Mutating a minibinder against a C-deglycosylation enzyme beta subunit

The target was the beta subunit of a C-deglycosylation enzyme from Bacillota, or possibly one domain of it. Its site comprised a strand near the N-terminus, the flanking loop residues and nearby tyrosine-bearing loops. All structures and binding outcomes here were computed, not measured.

Target sequence: MTFVMKLPFVDTVVDNSLVNTLVNGKKLGYEFQIRLSYYRGHYLSCIEELTIVVDGEEVKANDINFCLNGKEFTMGQIPYLISEFWNCNEAATIKVYLPGGLEDGEHNIDVTLLLRNAYMYIPGNTEKHNYAVLDSCGSKTLTLRNEERRED

Starting binder, 71 residues: EIEVYIKKKEKNIEITVYLFDPDIDGVKMEASATIDDDDDSEEEIDKTLKKLKKFAKKEFKEVLEFKKENQ

Co-folded model of the target and the binder:
């Protein structure tokens, strides 16, 4: 048995958050925002899976930076971030490296976001851990905002 | 309040419970468990549903208490 819970309090993918990332006038990639759909926050090390699919293609983990609390982290750092807390009231920014950025128009974004709830012990619940699984997955079609940049 | 849904997929059974408080708008929770065994006995379904309800009710009580404290 694998116990999974979902609290549909907010959309995981944030409305109107998709923009290309510009550095010195060059499009180095794109970014969008995601939230935890839960009643309380979690440490980043509790993330068991974070997978991004854009327009049906999975984004490579090596092309993703997870941005929170004024810091940028690689996906490889996430399991070790035992002191970085993700408030459920704050959006994280997903920055994706892609030379040239995204084309204008609509893009489908599918987020798989699964966390362990370290305070809800369920022996043998998963092959990897003995805790409840929080399902904060979400999907949304976002229109690229080409003439604005996210604040630095 | 608890609603129970059991969905039979190919060789898997997904049991879903939906918890809500009729007196508190916007506070709801969904929890699920999957039985992956090809031999989906009635005993295994009942055992899984009992565990699912136990864990879901416990967590939903915490959710309700949290919402009261953070009105």
């Amino acid at each position: 048995m694998t116990f999974v819970m979902k609290l549909p309090f907010v959309d995981t993918v944030v409305d109107n958050s998709l923009v290309n990332t510009l550095v010195n006038g060059k499009k180095l990639g794109y970014e969008f925002q995601i939230r935890l759909s839960y009643y309380r926050g979690h440490y980043l090390s509790c993330i068991e899976e974070l997978t991004i699919v854009v327009d049906g293609e999975e984004v490579k983990a090596n092309d993703i930076n997870f941005c929170l609390n004024g810091k940028e982290f690689t996906m490889g750092q996430i399991p070790y971030l035992i002191s970085e807390f993700w408030n459920c009231n704050e959006a994280a920014t997903i920055k994706v490296y892609l030379p040239g950025g995204l084309e204008d128009g609509e893009h489908n974004i599918d987020v798989t976001l699964l966390l362990r709830n370290a305070y809800m012990y369920i022996p043998g619940n998963t092959e990897k851990h003995n805790y409840a699984v929080l399902d904060s997955c979400g999907s949304k079609t976002l229109t690229l905002r080409n003439e604005e940049r996210r604040e630095d | 309040e608890i609603e129970v849904y059991i969905k039979k997929k190919e060789k898997n059974i997904e049991i879903t419970v939906y918890l809500f408080d009729p007196d508190i708008d916007g506070v709801k929770m969904e929890a699920s468990a999957t039985i992956d065994d090809d031999d989906d006995s009635e005993e295994e379904i009942d055992k899984t549903l009992k565990k699912l309800k136990k864990f879901a009710k416990k967590e939903f009580k915490e959710v309700l208490e949290f919402k009261k404290e953070n009105q």

The binder's third strand paired with the target's strand, while its helix lay against the target's side chains. Each variant was built on the best design so far, called the reference, and mutation positions are always the binder's.

In the variant with E to F at position 30 and F to M at position 55, the predicted hold was essentially unchanged. F30 kept its backbone hydrogen bond to target K6 and reached target P8, while M55 lacked the old ring's contact with target M120. Gain and loss may have cancelled.

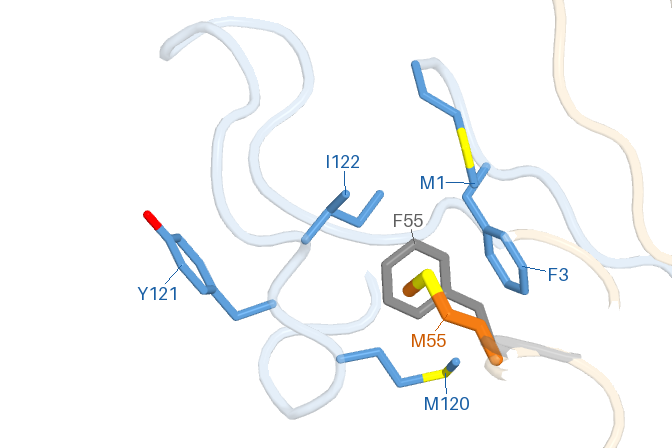
F to M at position 55 near target F3, M120 and I122, with the old side chain gray, the new one orange and target residues blue. These views use one predicted model apiece and draw its polar contacts as dashes; the text follows the consensus of the predictions, so the two can differ.

With A to D at position 31 and S to P at position 32, predicted affinity fell sharply, and no reliable complex emerged. A31 had lain against target F3 and M5, an unfriendly place for a charge. S32 had paired with target V4, and proline lacks the amide hydrogen for such pairing. Either could have been responsible.

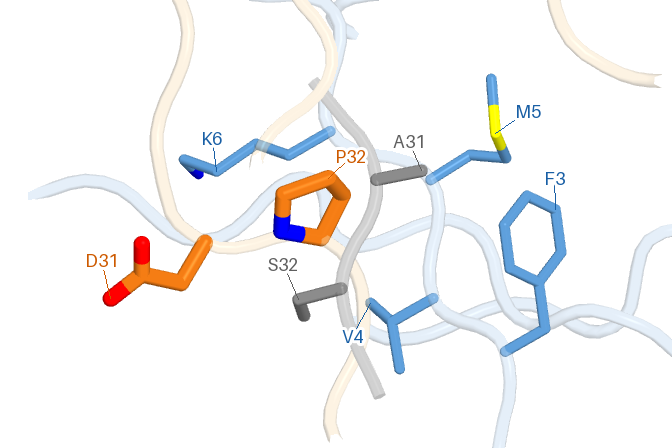
A to D at position 31 and S to P at position 32, with target F3 through K6.

The binder bearing E to Y at position 30 was predicted to perform like the reference. Tyrosine kept the backbone bond to target K6 and added contact with target P8, which evidently bought little.

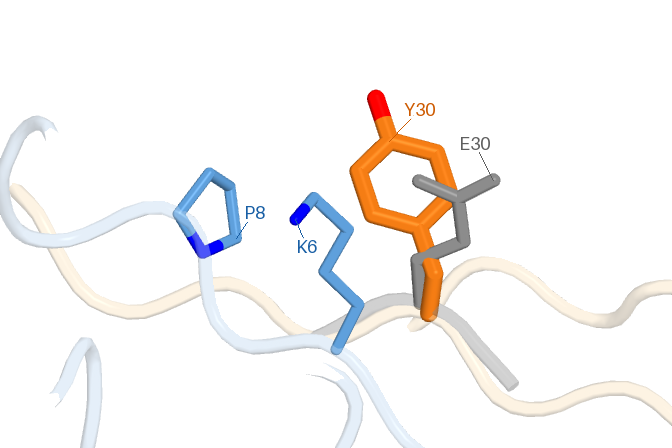
E to Y at position 30, with target K6 and P8.

With E to M at position 59, the modelled hold loosened. Methionine still touched target M5 and M120 but could not make the glutamate's hydrogen bonds to target Y38 and Y39, the likely cost.

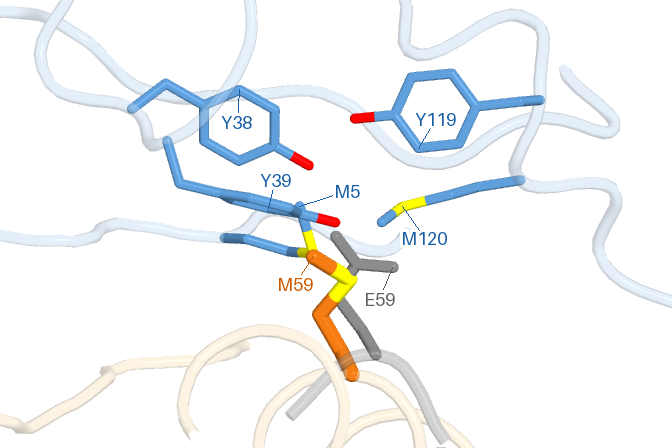
E to M at position 59, with target M5, Y38, Y39, Y119 and M120.

Following I to L at position 13 and K to E at position 28, predicted binding stayed about level. Position 13 made no lasting target contact, and loop position 28 touched target P8 with either charge.

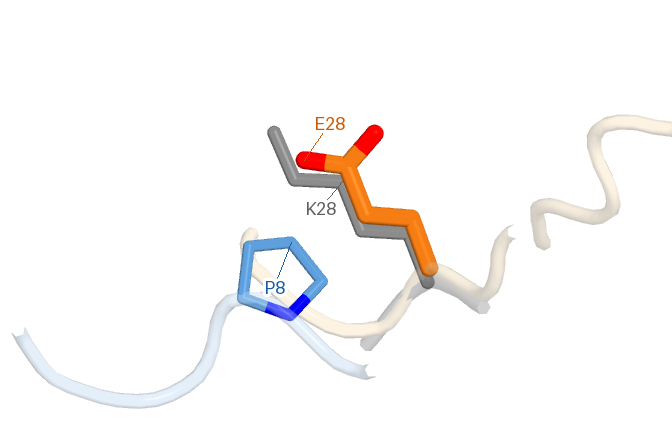
K to E at position 28, with target P8.

Against the reference, A to I at position 56 ranked lower for predicted binding. This helix residue only grazed target F3 before, and F3 and M5 afterwards, while binder K28 lost target P8. The extra bulk may have shifted the fit.

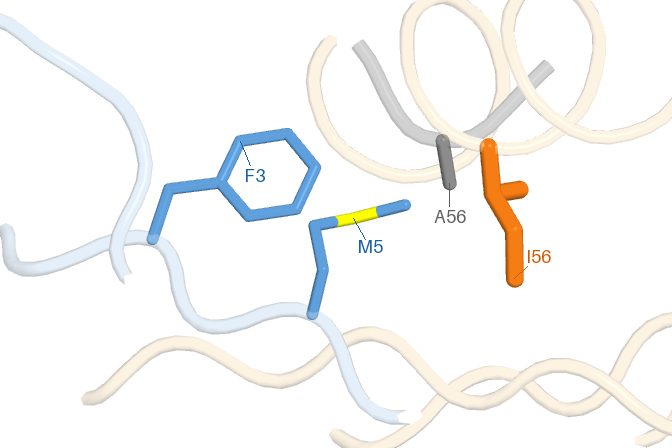
A to I at position 56, with target F3 and M5.

In the variant with E to R at position 62, the predicted hold was stronger, and it became the reference. Glutamate had only brushed target Y39, whereas arginine lay against it, and binder E59 settled against target Y38 and Y119. That packing apparently outweighed the nearby like charge of target R40.

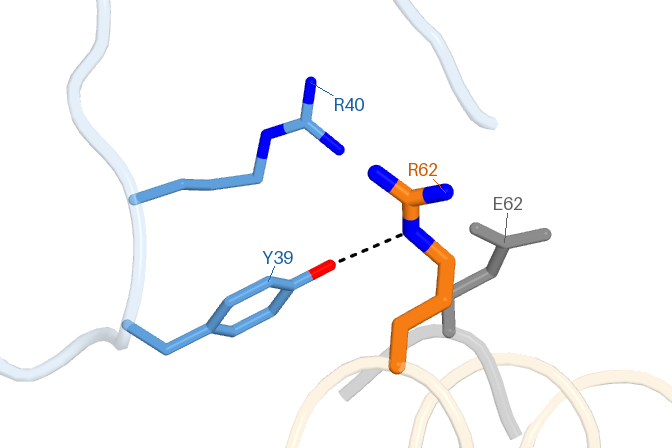
E to R at position 62, with target Y39 and R40.

Where V became A at position 63, predicted affinity slipped. Alanine still touched target L7 and Y39, but presumably filled the space between them less well.

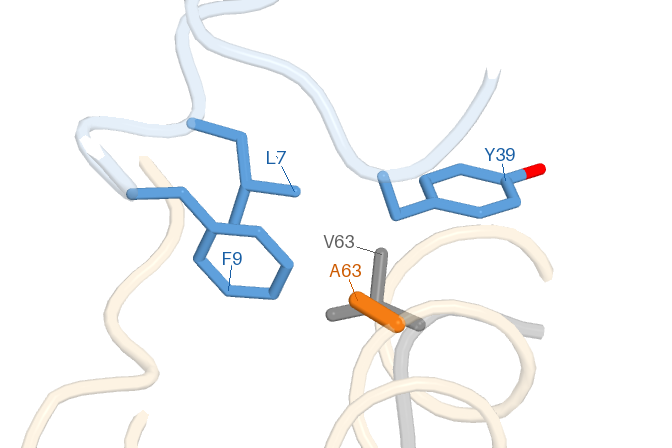
V to A at position 63, with target L7, F9 and Y39.

The binder bearing M to Q at position 29 and A to V at position 33 fell far below the reference in prediction, with no dependable placement. These strand residues had contacted target L7 and F3, respectively. A polar amide beside leucine seemed a poor match, though valine's part was not separated.

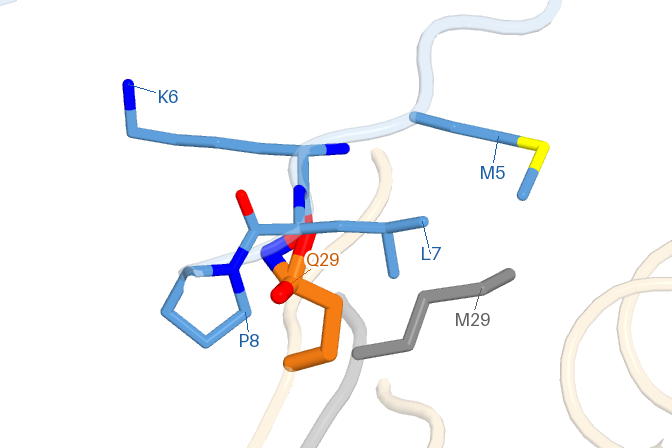
M to Q at position 29, with target M5 through P8.

With E to Y at position 30 and A to Y at position 31, the predicted hold loosened greatly, and no credible complex formed. Y30 alone had been neutral on the earlier reference, so suspicion fell on Y31, a large ring where a methyl had met target M5.

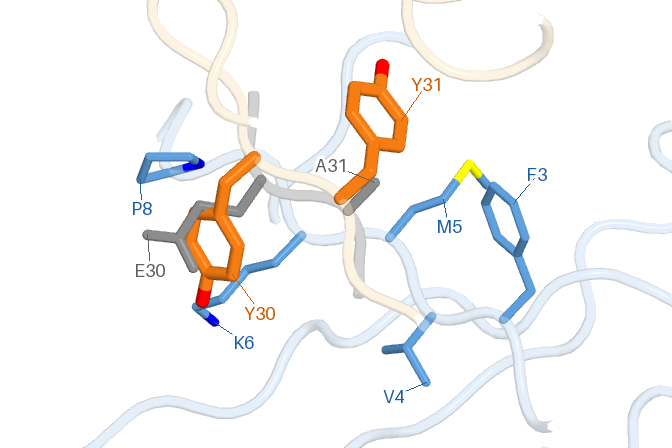
E to Y at position 30 and A to Y at position 31, with target F3 through K6 and P8.

Following K to N at position 28, predicted binding was impaired. Asparagine rested against target P8, which lysine now only skimmed, while binder E59 lost packing with target Y38. The contacts offered no clear explanation.

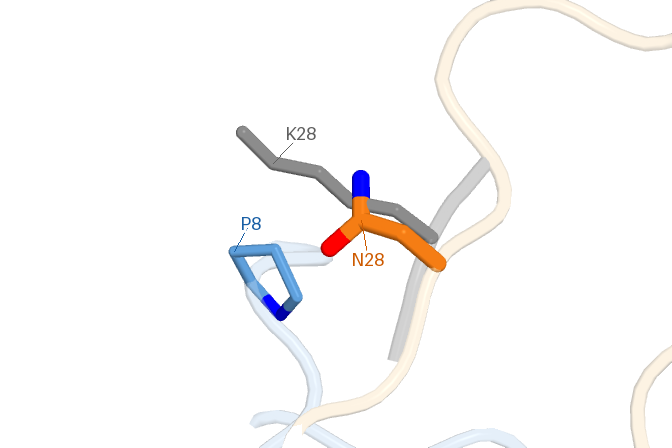
K to N at position 28, with target P8.

Against the reference, E to D at position 59 ranked far lower for predicted binding. Aspartate kept the charge and the hydrogen bonds to target Y38 and Y39, but lost both its bond and its packing with target Y119. Reach seemed to matter as well as chemistry.

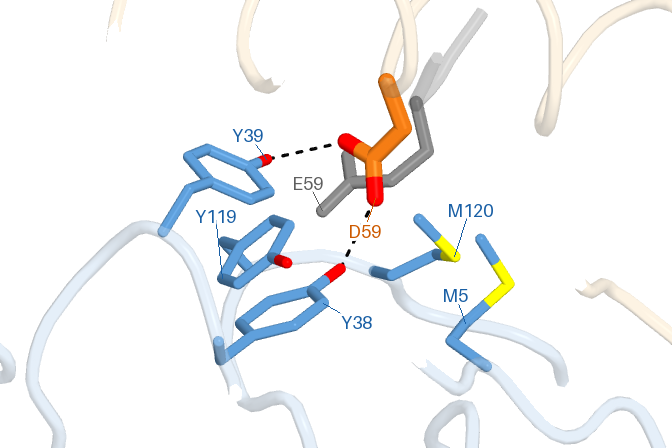
E to D at position 59, with target M5, Y38, Y39, Y119 and M120.

In the variant with A to F at position 31 and E to A at position 59, the predicted hold was much weaker. F31 still met target M5, but A59 gave up all the tyrosine interactions and touched only target M120. That loss was a plausible cause, though crowding by F31 may have contributed.

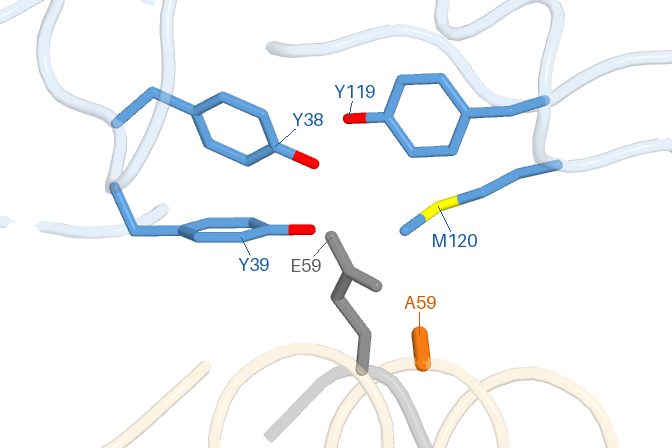
E to A at position 59, with target Y38, Y39, Y119 and M120.

Where I became V at position 24 and F became W at position 66, predicted affinity climbed, and both mutations were carried forward. Loop position 24 had no persistent target contact. The broader indole at 66 kept target Y39 and added target F9, making it the likelier contributor, although it was not tested alone.

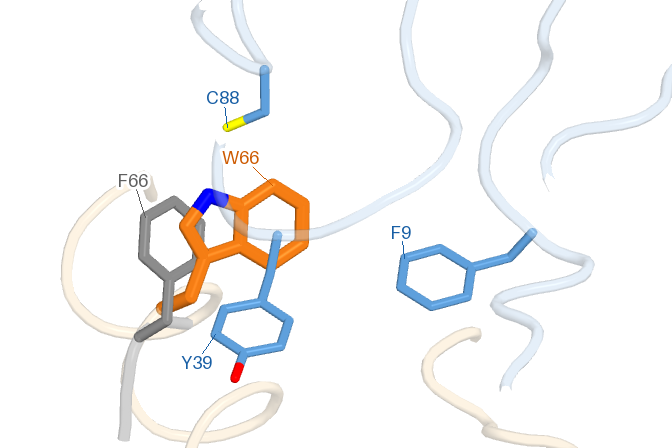
F to W at position 66, with target F9, Y39 and C88.

The binder bearing S to M at position 32 was predicted to underperform the reference. The backbone bond to target V4 survived and methionine added no contact of its own, so the loss went unexplained.

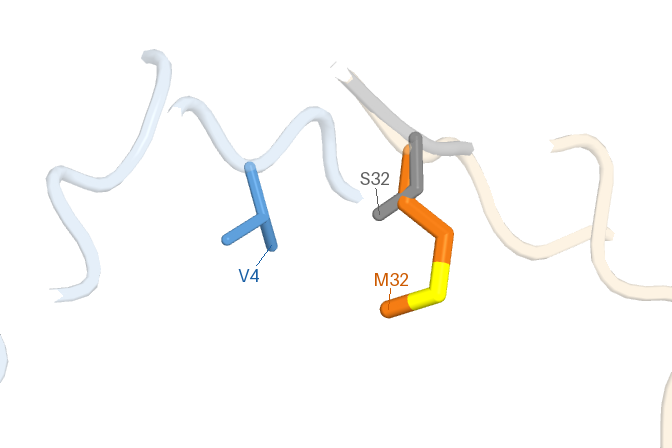
S to M at position 32, with target V4.

With V to L at position 27 and A to T at position 33, the modelled hold tightened, giving a new reference. Leucine kept the loop's contact with target F9. Threonine stayed against target F3 and added a hydrogen bond to the backbone of target T2, while binder W66 gained one to the backbone of target Y39. These bonds may have helped, but neither mutation could be credited alone.

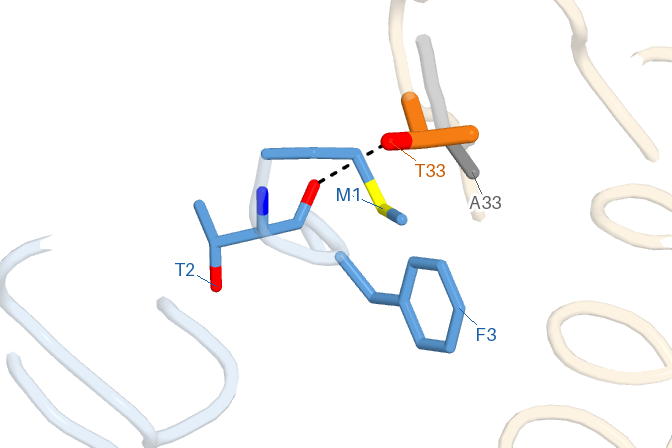
A to T at position 33, with target M1, T2 and F3.

Following L to F at position 52 and E to P at position 59, predicted binding was severely impaired, with no trustworthy arrangement. L52 had lain against target F3, where a ring might crowd. Proline removed the side chain that bonded to the target's tyrosines and probably disturbed the helix too.

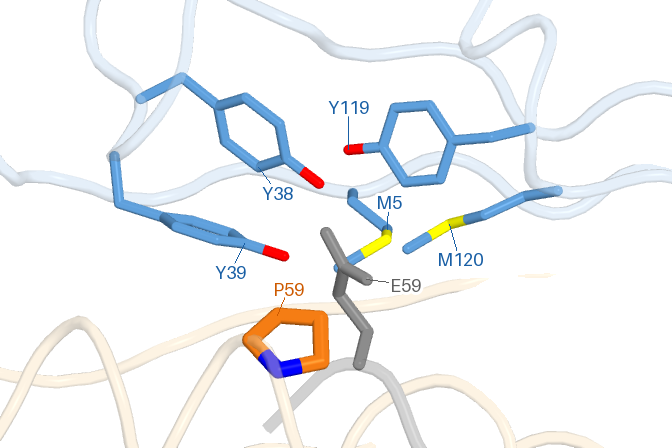
E to P at position 59, with target M5, Y38, Y39, Y119 and M120.

Against the reference, M to D at position 29 with A to G at position 56 ranked far lower for predicted binding, and the binder could not be placed reliably. Aspartate put a charge where methionine had met target L7. A56 had only grazed target M5, but glycine may have destabilized the helix.

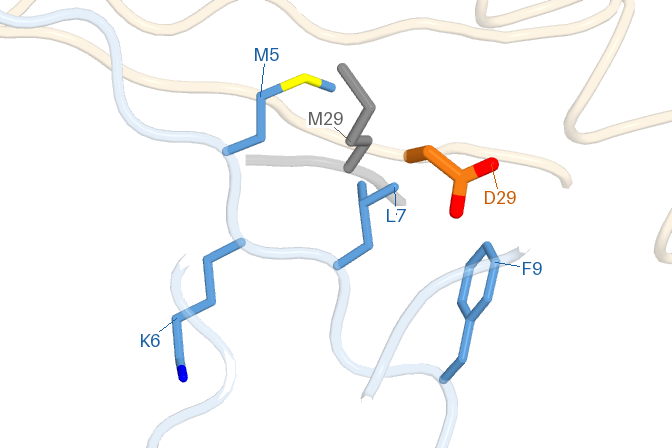
M to D at position 29, with target M5, K6, L7 and F9.

The best design overall carried V24, L27, T33, R62 and W66. Its interface was confidently modelled, and it was predicted to bind far better than the start.

Final binder: EIEVYIKKKEKNIEITVYLFDPDVDGLKMEASTTIDDDDDSEEEIDKTLKKLKKFAKKEFKRVLEWKKENQ

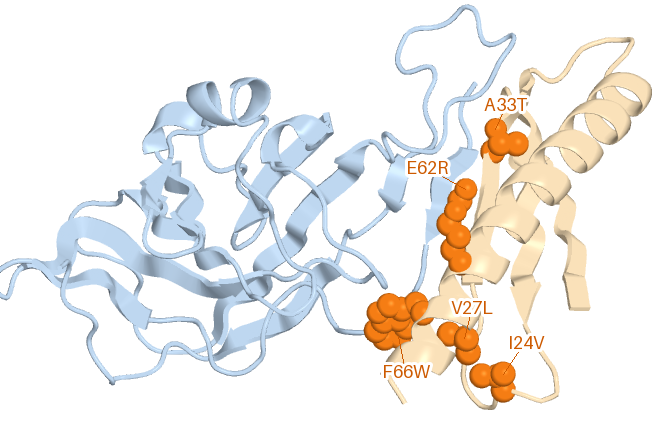
The final complex, with the target pale blue, the binder pale orange and side chains differing from the start as orange spheres.

The predictions favored a binder that paired its backbone at positions 30 and 32 with target K6 and V4. Along that strand they preferred methionine at 29 against target L7, a small alanine at 31 against target M5, and serine at 32. Threonine at 33, bonding to target T2, arrived together with leucine at 27 beside target F9.

On the helix, they favored glutamate at 59, long enough to hydrogen-bond with target Y38, Y39 and Y119. Around it, arginine at 62, valine at 63 and tryptophan at 66 enclosed target Y39, with the tryptophan also reaching target F9. Hydrophobic residues at 52 and 55 covered target F3.

The predictions argued against shortening position 59 or making it nonpolar, trimming 63, enlarging 56, and using asparagine at 28 or methionine at 32. On the weaker evidence of paired mutations, they also disfavored polar residues at 29, charge or bulk at 31, and proline in the pairing strand or helix.